A phenylalanine on one of the target's strands lies in the middle of this site, with leucines and a valine on the neighbouring strands, a helix alongside and charged residues around the rim. The target is an AAA+ ATPase domain-containing protein from leotiomyceta, possibly just one domain of it, and the binder is a helical minibinder of 94 residues. Nothing here is measured: all structures and outcomes are computed predictions.

Target sequence: MAGKSLILLLCGPPGVGKTLTAESAAERTKTPLYTLSAGDLGTNADQVEHSLSQALEMCALWKSVMLIDEADVFLETRKTDNLERNELVSVFLRLLEYYKGLLFLTTNRVSAIDTAFESRIDLIIPYGDLDQTARRQVWVNFANILVGGTHELGDADFDELSRRELNGRQIKNAVKTALMLADSEGKKLQMEHLKIVLEVRRRAAEYLRQG

Starting binder: MLEKMLDELLKFFEDRKDEFDDEVKELFEKLIERLKKLLKKRERNRKDGEDDEEDRERDEAIFAILEGLAVAIIKNFLKNQEERERRERRRRRR

In silico complex, binder last:
């Protein structure tokens, strides 16, 4: 009743905007966001328990939104042949039982989540692959958020950009790089800058697939 | 998979909807409606793969709905937490 947590699991393929959802929402609400990657916590269960417990306590005290990115290792179904992994999952389950704040979890897996999490995760939100409409919105969001000012991209530009089969990370990086290019020229971000950046990326990707 | 997630979303909403304001409730309903449309579209696409431009332009992307929902949930959760703390402080001073 009082002191209820709200734990949301964002699940789906890599690069579909899961992390962006939590990051964008915290920014729009001007709420502190504390981000952890599961890889940054290490593999020692005692160390993970201490580090994660301290982070959860801090987020509850400061009323921060917490995000645990790529939480796959902590959410996996416990199996009899991987006791170290099982210990990590058990640590996480215990910590979630007592957490009283707002927590976002991201995972690339849908089907290997331990059933004990069904009672501790309040809402599972599925993300599908980015279709053209979703990609268009991701392009618009990054252009508006990262530029910080005005840009010279219009609806036709976003329609063209959305036809490229890129994930959210690739789109974010393209906007960042194109913005750097525009700034170096003393210009606002234009479609020309994005075309140059995307052509360079296309050529680099083609070279790596051939090598 | 989508059917199970939709069922869980519906159960969550019905169980906890009184904890949320009207803005959050409307966004949950939009998300549920959009997911139902996606399930029906996948069943139709097995037959003929028909996609008209009107459907694409009218349908709000699930990603956009989820972003709005996350914003609304964060605001609502923090507001409710702050109100509880204020009520507890007033009780202690009496």
């Amino acid at each position: 009743m009082a002191g209820k947590s709200l734990i949301l699991l964002l699940c789906g393929p890599p690069g579909v905007g899961k992390t962006l959802t939590a990051e964008s929402a915290a920014e729009r609400t001007k709420t502190p966001l504390y981000t952890l990657s599961a890889g940054d916590l290490g593999t020692n269960a005692d160390q993970v328990e201490h580090s994660l417990s301290q982070a959860l306590e801090m987020c509850a005290l400061w009323k921060s939104v917490m995000l645990i990115d790529e939480a796959d290792v902590f959410l996996e179904t416990r199996k009899t042949d991987n006791l170290e992994r099982n210990e990590l999952v058990s640590v996480f389950l215990r910590l979630l039982e007592y957490y009283k704040g707002l927590l976002f979890l991201t995972t690339n897996r849908v089907s290997a989540i331990d059933t004990a999490f069904e009672s501790r995760i309040d809402l599972i939100i599925p993300y599908g692959d980015l279709d053209q409409t979703a990609r268009r919105q991701v392009w618009v969001n990054f252009a508006n958020i990262l530029v910080g000012g005005t840009h010279e991209l219009g609806d036709a530009d976003f329609d063209e950009l959305s036809r490229r089969e890129l994930n959210g990370r690739q789109i974010k990086n393209a906007v960042k790089t194109a913005l750097m290019l525009a700034d170096s020229e003393g210009k606002k971000l234009q479609m020309e800058h994005l075309k140059i950046v995307l052509e360079v990326r296309r050529r680099a990707a083609e070279y790596l697939r051939q090598g | 998979m989508l059917e199970k997630m939709l069922d869980e979303l519906l159960k969550f909403f019905e169980d906890r909807k009184d904890e949320f304001d009207d803005e959050v409730k409307e966004l949950f309903e939009k998300l549920i409606e959009r997911l139902k449309k996606l399930l029906k579209k996948r069943e139709r696409n097995r037959k003929d793969g028909e996609d008209d431009e009107e459907d694409r332009e009218r349908d709000e992307a699930i990603f956009a709905i989820l972003e709005g929902l996350a914003v609304a949930i964060i605001k609502n959760f923090l507001k409710n937490q702050e109100e509880r703390e204020r009520r507890e402080r007033r009780r202690r001073r009496r």

Each round changes the best design so far, initially the starting binder, and is compared with it. Changed positions always belong to the binder, and the residues they touch belong to the target.

## Round 1

Problem: The changes are L to G at position 9, R to W at 56 and L to N at 66. L9 rests on target L123, L66 on I125 and Y127, and R56 has no steady partner. Is predicted binding diminished?

Solution: Yes, greatly, and the variant cannot be placed reliably on the target. Glycine has no side chain and asparagine is polar, so two hydrophobic contacts probably suffer.

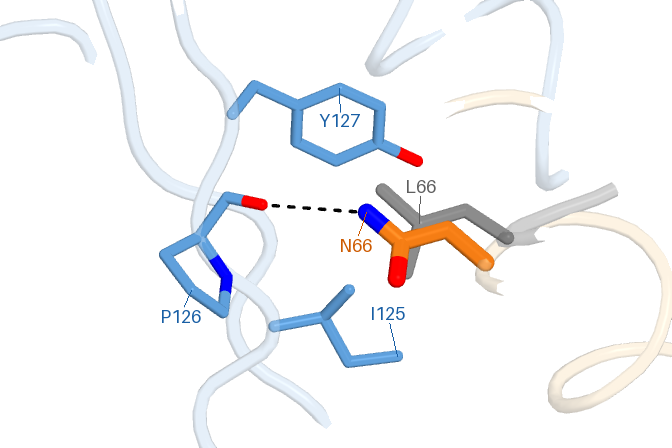
L to N at 66 near target I125, P126 and Y127, with the old side chain gray, the new one orange and target residues blue. Only one of the repeated predictions is pictured each time, with dashes for its possible hydrogen bonds; the description keeps to bonds found in a majority of the models.

## Round 2

Problem: F12 touches target L6, D122 and L123; I74 touches A25, T29, V65, L102 and F104; F77 touches S5, L6, G101 and L102. Do F to Y at position 12, I to Y at 74 and F to M at 77 bring about stronger predicted binding?

Solution: No, it weakens sharply, leaving no dependable pose. Tyrosine may be too bulky and polar for the pocket around 74, though any of these changes could contribute.

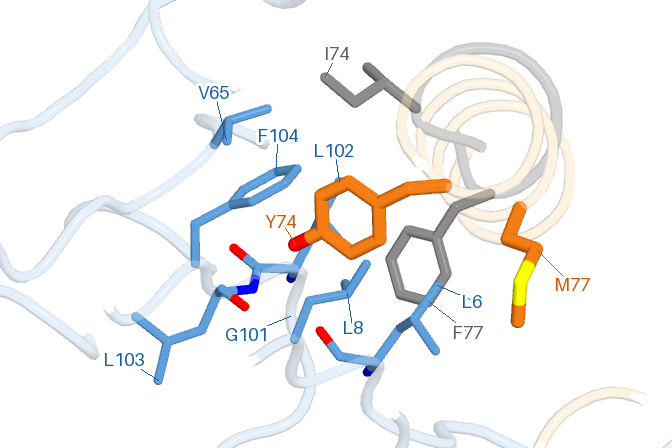
I to Y at 74 and F to M at 77, overlaid on the earlier pose, near target L6, V65, L102 and F104.

## Round 3

Problem: E19 forms a salt bridge with target K4, A61 grazes T133, and E67 pairs with R28 and hydrogen-bonds to N141. What's the predicted outcome of E to W at position 19, A to Q at 61 and E to N at 67?

Solution: A reduction, with an uncertain pose. Both salt bridges become impossible, perhaps with nothing to compensate.

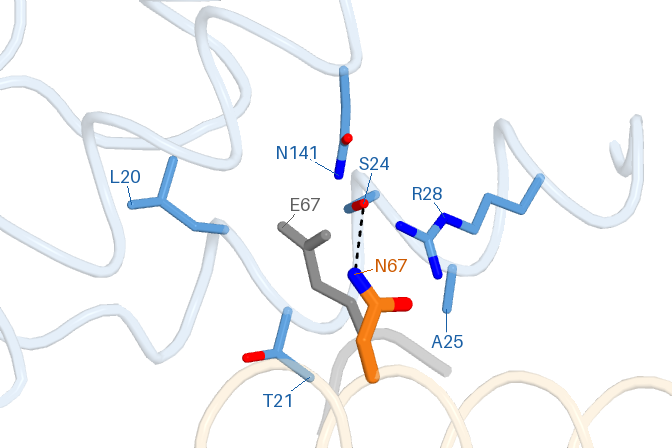
E to N at 67 near target T21, S24, R28 and N141.

## Round 4

Problem: The changes are E to V at position 67, L to F at 78 and Q to E at 81. E67 engages target R28 and N141, L78 touches T31, and Q81 brushes K63 and K100. Is modelled binding diminished?

Solution: No, it is enhanced, and all three changes carry forward. V67 lies against target T21, S24 and R28, F78 reaches K63, V65 and L102 as well as T31, and E81 hydrogen-bonds to the backbone of K4. Smaller gains and losses occur elsewhere. The added packing plausibly outweighs the lost salt bridge, something the polar asparagine at 67 may not achieve.

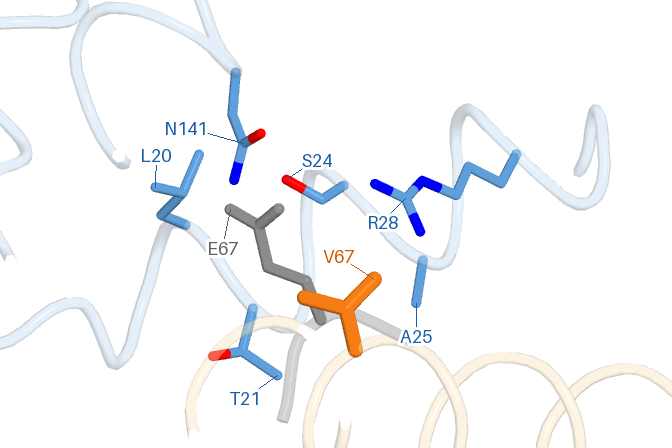
E to V at 67 near target T21, S24, R28 and N141.

## Round 5

Problem: Binder F63 touches target L20 and Q137, I74 fills the pocket by V65, L102 and F104, and R84 meets A2 and G3. Do F to N at position 63, I to A at 74 and R to E at 84 strengthen computed binding?

Solution: No, it falls steeply, and no trustworthy pose emerges. Shrinking two large hydrophobic side chains probably leaves gaps in the interface.

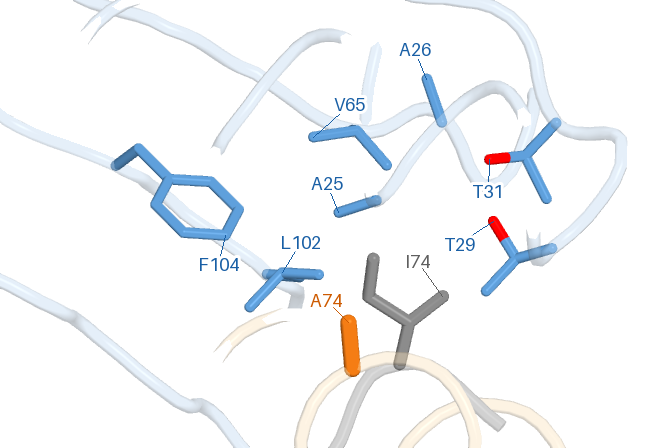
I to A at 74 near target A25, T29, V65, L102 and F104.

## Round 6

Problem: Binder M1 lies on target P126, Y127 and G128, D55 has no steady partner, and E60 skims T133, R136 and Q137. What's the predicted outcome of M to G at position 1, D to K at 55 and E to R at 60?

Solution: An improvement, so all three are kept. G1 and R60 make no lasting contact, K55 only grazes target D131, and binder E8 loses target I124. The contacts do not explain the gain.

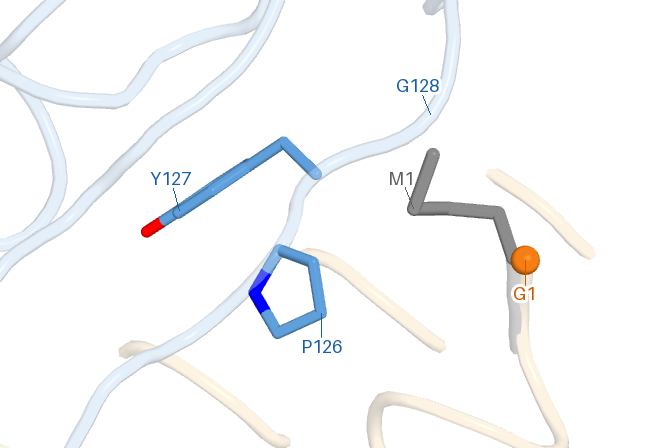
M to G at 1 near target P126, Y127 and G128.

## Round 7

Problem: The changes are M to K at position 5, K to M at 55 and A to L at 70. M5 covers target I125, P126 and Y127, K55 brushes D131, and A70 sits on F104. Is expected binding diminished?

Solution: Yes, severely. K5 retains only target P126, which binder K4 no longer touches, M55 has no steady partner, and L70 adds T21. Lysine probably covers the strand poorly, and leucine may crowd a space suited to alanine.

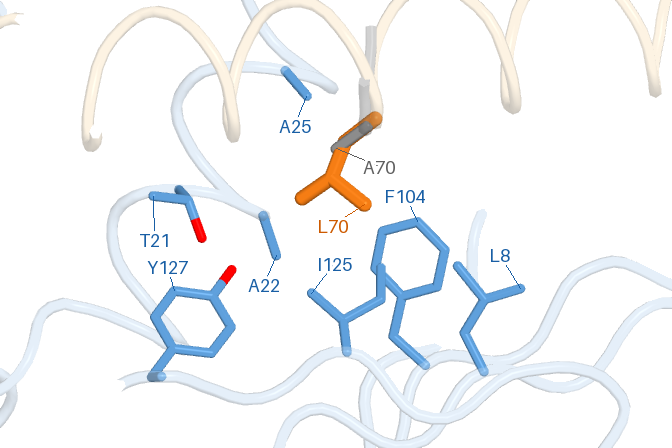
A to L at 70 near target T21, A25 and F104.

## Round 8

Problem: D59 sits near the like-charged target D131, K75 touches T29, and F78 touches T31, K63, V65 and L102. Do D to E at position 59, K to R at 75 and F to Y at 78 yield stronger predicted binding?

Solution: No, it roughly matches the best design so far, which stays. Y78 keeps the ring's contacts and hydrogen-bonds to the backbone of target S64, R75 grazes R28 and T29, and E59 has no steady partner. Either ring seems acceptable at 78.

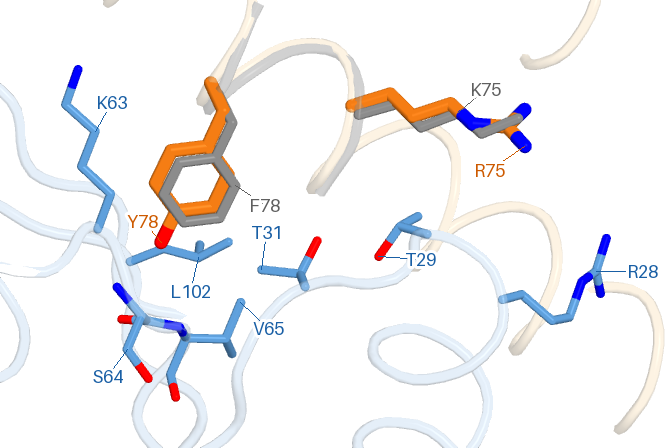
F to Y at 78 and K to R at 75 near target R28, T29, K63, S64 and V65.

## Round 9

Problem: E8 touches target P126, F78 covers the patch around V65 and L102, and E88 has no steady partner. What's the modelled outcome of E to R at position 8, F to E at 78 and E to D at 88?

Solution: A large reduction, without a credible pose. Despite target K63 nearby, a carboxylate at 78 probably cannot replace a ring against hydrophobic side chains.

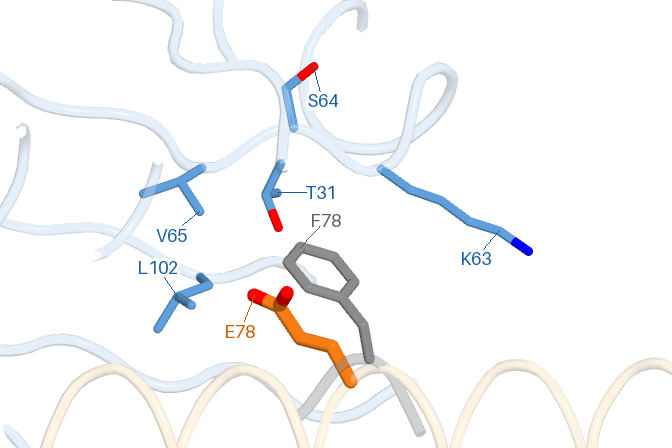
F to E at 78, overlaid on the earlier pose, near target K63, V65 and L102.

## Round 10

Problem: The changes are L to K at position 9, which touches target L123, and F to H at 78, which touches T31, K63, V65 and L102. Is predicted binding diminished?

Solution: Yes, drastically, and the binder's placement is uncertain. Lysine, like glycine earlier, may fail to cover target L123, while histidine is smaller and more polar than phenylalanine.

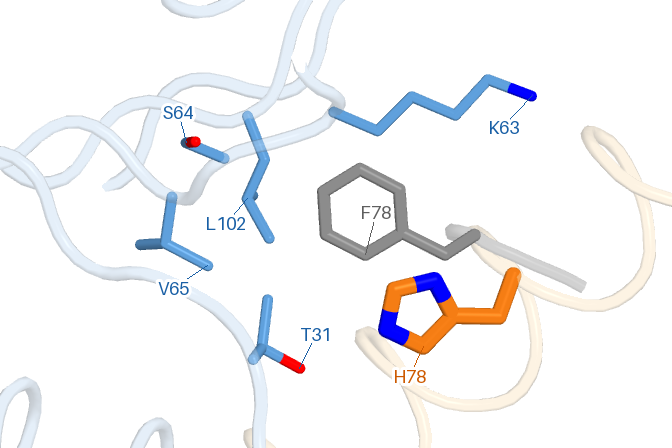
F to H at 78, overlaid on the earlier pose, near target T31, K63, V65 and L102.

## Round 11

Problem: I74 and F78 share target T31, V65 and L102, and E85 forms a salt bridge with K63. Do I to H at position 74, F to E at 78 and E to Q at 85 bring stronger computed binding?

Solution: No, it is far weaker, with no reliable pose. Polar groups at adjoining hydrophobic positions are the likely cause, and the charge pair goes too.

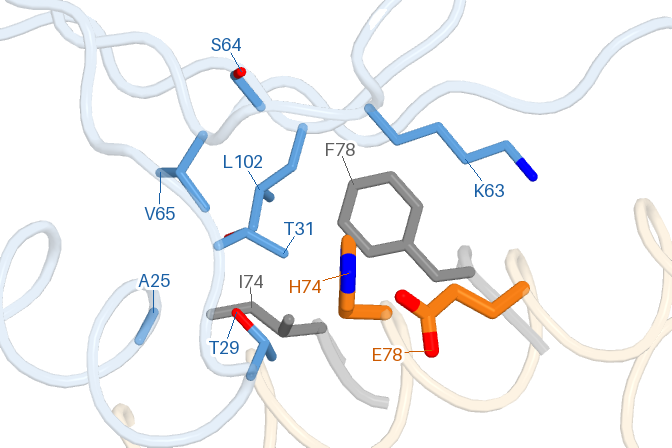
I to H at 74 and F to E at 78 near target T31, K63, V65 and L102.

## Round 12

Problem: D59 is near target D131, I73 touches L8, and E85 pairs with K63. What's the expected outcome of D to E at position 59, I to P at 73 and E to D at 85?

Solution: A steep reduction, and the pose is unresolved. E59 appears in round 8 without overall harm, so suspicion falls mainly on proline, which disrupts helices. Aspartate may also be too short to reach target K63.

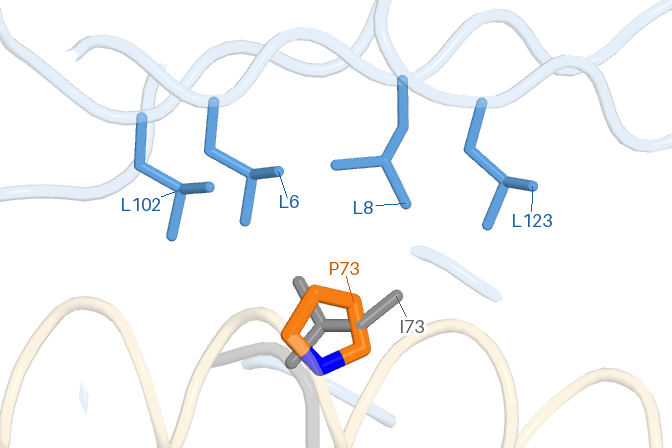
I to P at 73 near target L6, L8, L102 and L123.

## Round 13

Problem: The changes are F to L at position 12, F to Y at 63 and E to D at 85. F12 touches target L6, D122 and L123, F63 touches G17 and L20, and E85 pairs with K63. Is modelled binding diminished?

Solution: Yes, heavily, with no convincing placement. These changes look conservative, but leucine covers less surface, tyrosine's hydroxyl needs room and a partner, and aspartate has less reach. Any could matter.

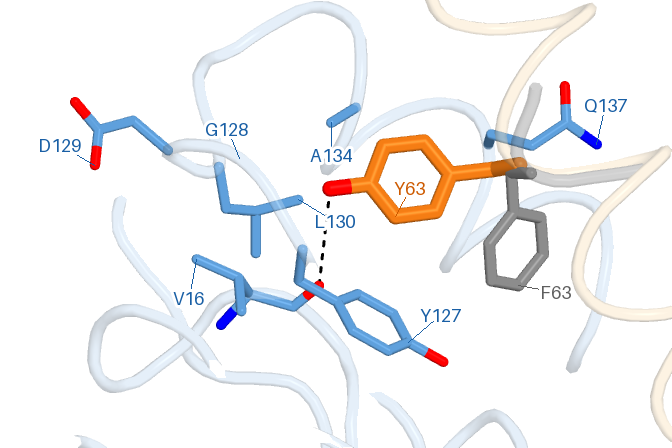
F to Y at 63 near target V16, Y127, L130 and Q137.

## Round 14

Problem: R60 has no steady partner, while A70 and I74 both touch target F104. Do R to H at position 60, A to S at 70 and I to Y at 74 produce stronger predicted binding?

Solution: No, it drops far, and the pose is doubtful. Two hydroxyls and a bulky ring probably fit this hydrophobic centre badly.

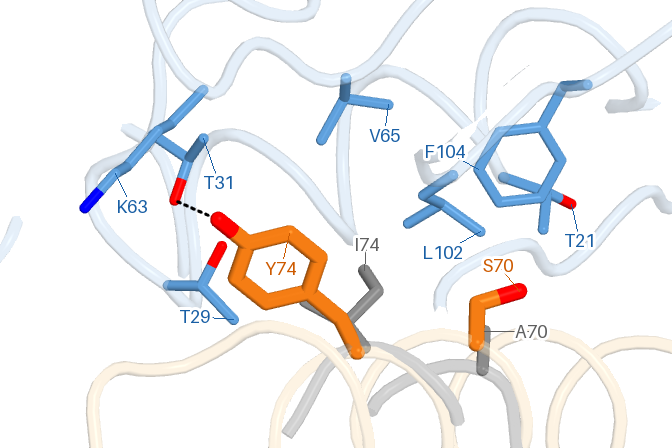
I to Y at 74 and A to S at 70 near target T21, V65, L102 and F104.

## Round 15

Problem: V71 touches target A25, R28 and T29, I74 occupies the adjoining pocket, and E85 pairs with K63. What's the computed outcome of V to D at position 71, I to E at 74 and E to A at 85?

Solution: A major reduction, with no settled pose. Burying acids means stripping away their water, a cost that target R28 probably cannot repay.

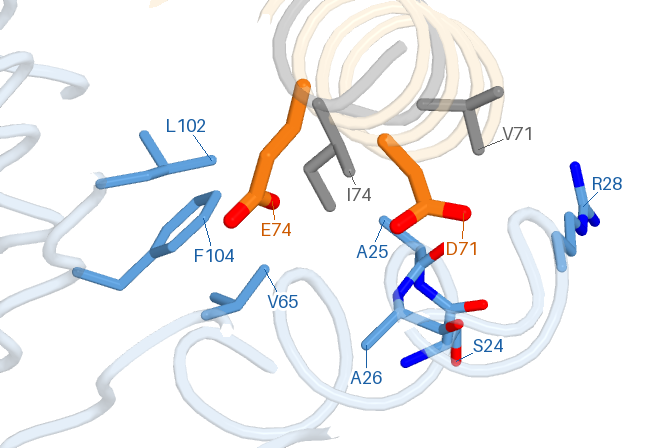
I to E at 74 and V to D at 71, overlaid on the earlier pose, near target A25, R28, V65 and F104.

## Round 16

Problem: The changes are D to Y at position 59 and F to Y at 77. D59 lies near the like-charged target D131, and F77 touches K4, S5, L6, G101 and L102. Is predicted binding diminished?

Solution: No, it is enhanced, and both changes are kept. Y59 meets target L130, A134 and Q137 and hydrogen-bonds to the backbone of V16. Y77 retains most of its packing and hydrogen-bonds to the backbone of target K4. Relieved repulsion and these added contacts plausibly outweigh new like-charge approaches, of binder R16 to target K4 and binder R56 to target R136.

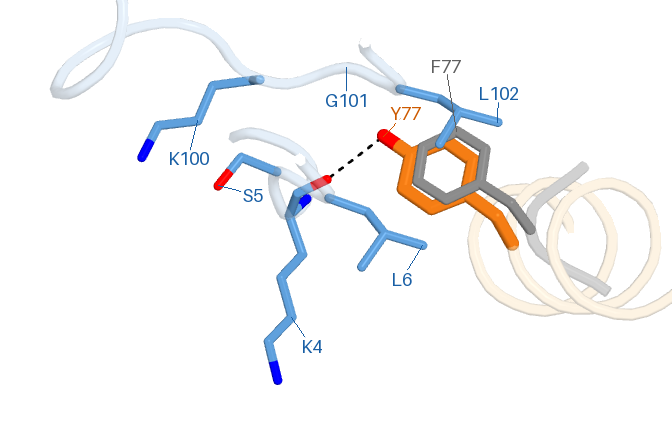
F to Y at 77 near target K4, L6, G101 and L102.

## The overall best design

The best design combines the changes of rounds 4, 6 and 16. It is predicted to bind far better than the starting binder, with a confidently modelled interface.

Final binder: GLEKMLDELLKFFEDRKDEFDDEVKELFEKLIERLKKLLKKRERNRKDGEDDEEKRERYRAIFAILVGLAVAIIKNYFKNEEERERRERRRRRR

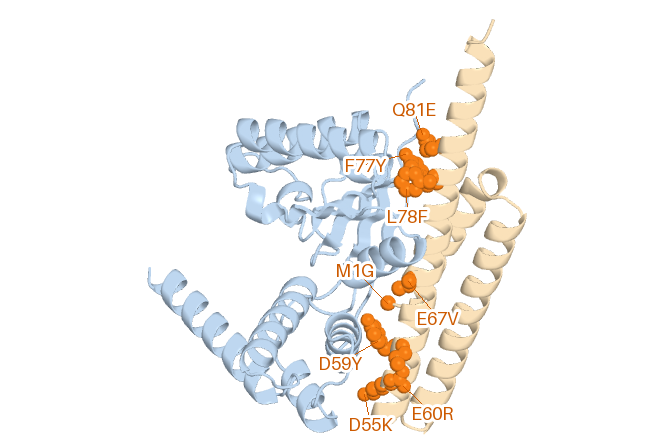
The whole final complex, with the target pale blue, the binder pale orange and side chains that differ from the start as orange spheres.

## What this target wants

Every round combines changes, so preferences at single positions are inferences. The predictions favor a hydrophobic face on the binder's third helix: alanine at 70 over target F104, isoleucine at 74 in the pocket by V65 and L102, valines at 67 and 71 against the target helix, and binder F63, L66 and I73 alongside. From the first helix, binder M5, L9 and F12 cover the target strand running from L123 to P126.

Toward the edges, the predictions favor large rings: phenylalanine or tyrosine at 78, and tyrosines at 59 and 77, where hydrogen bonds to the target backbone are available. Charges suit the rim, where binder R16, E19 and E85 pair with target D122, K4 and K63 respectively, and binder E81 hydrogen-bonds to the backbone of target K4.

The predictions argue against charged or polar replacements at binder positions 5, 9, 66, 71 and 74, glutamate or histidine at 78, a side chain of different size at 70 or 74, and proline within the third helix.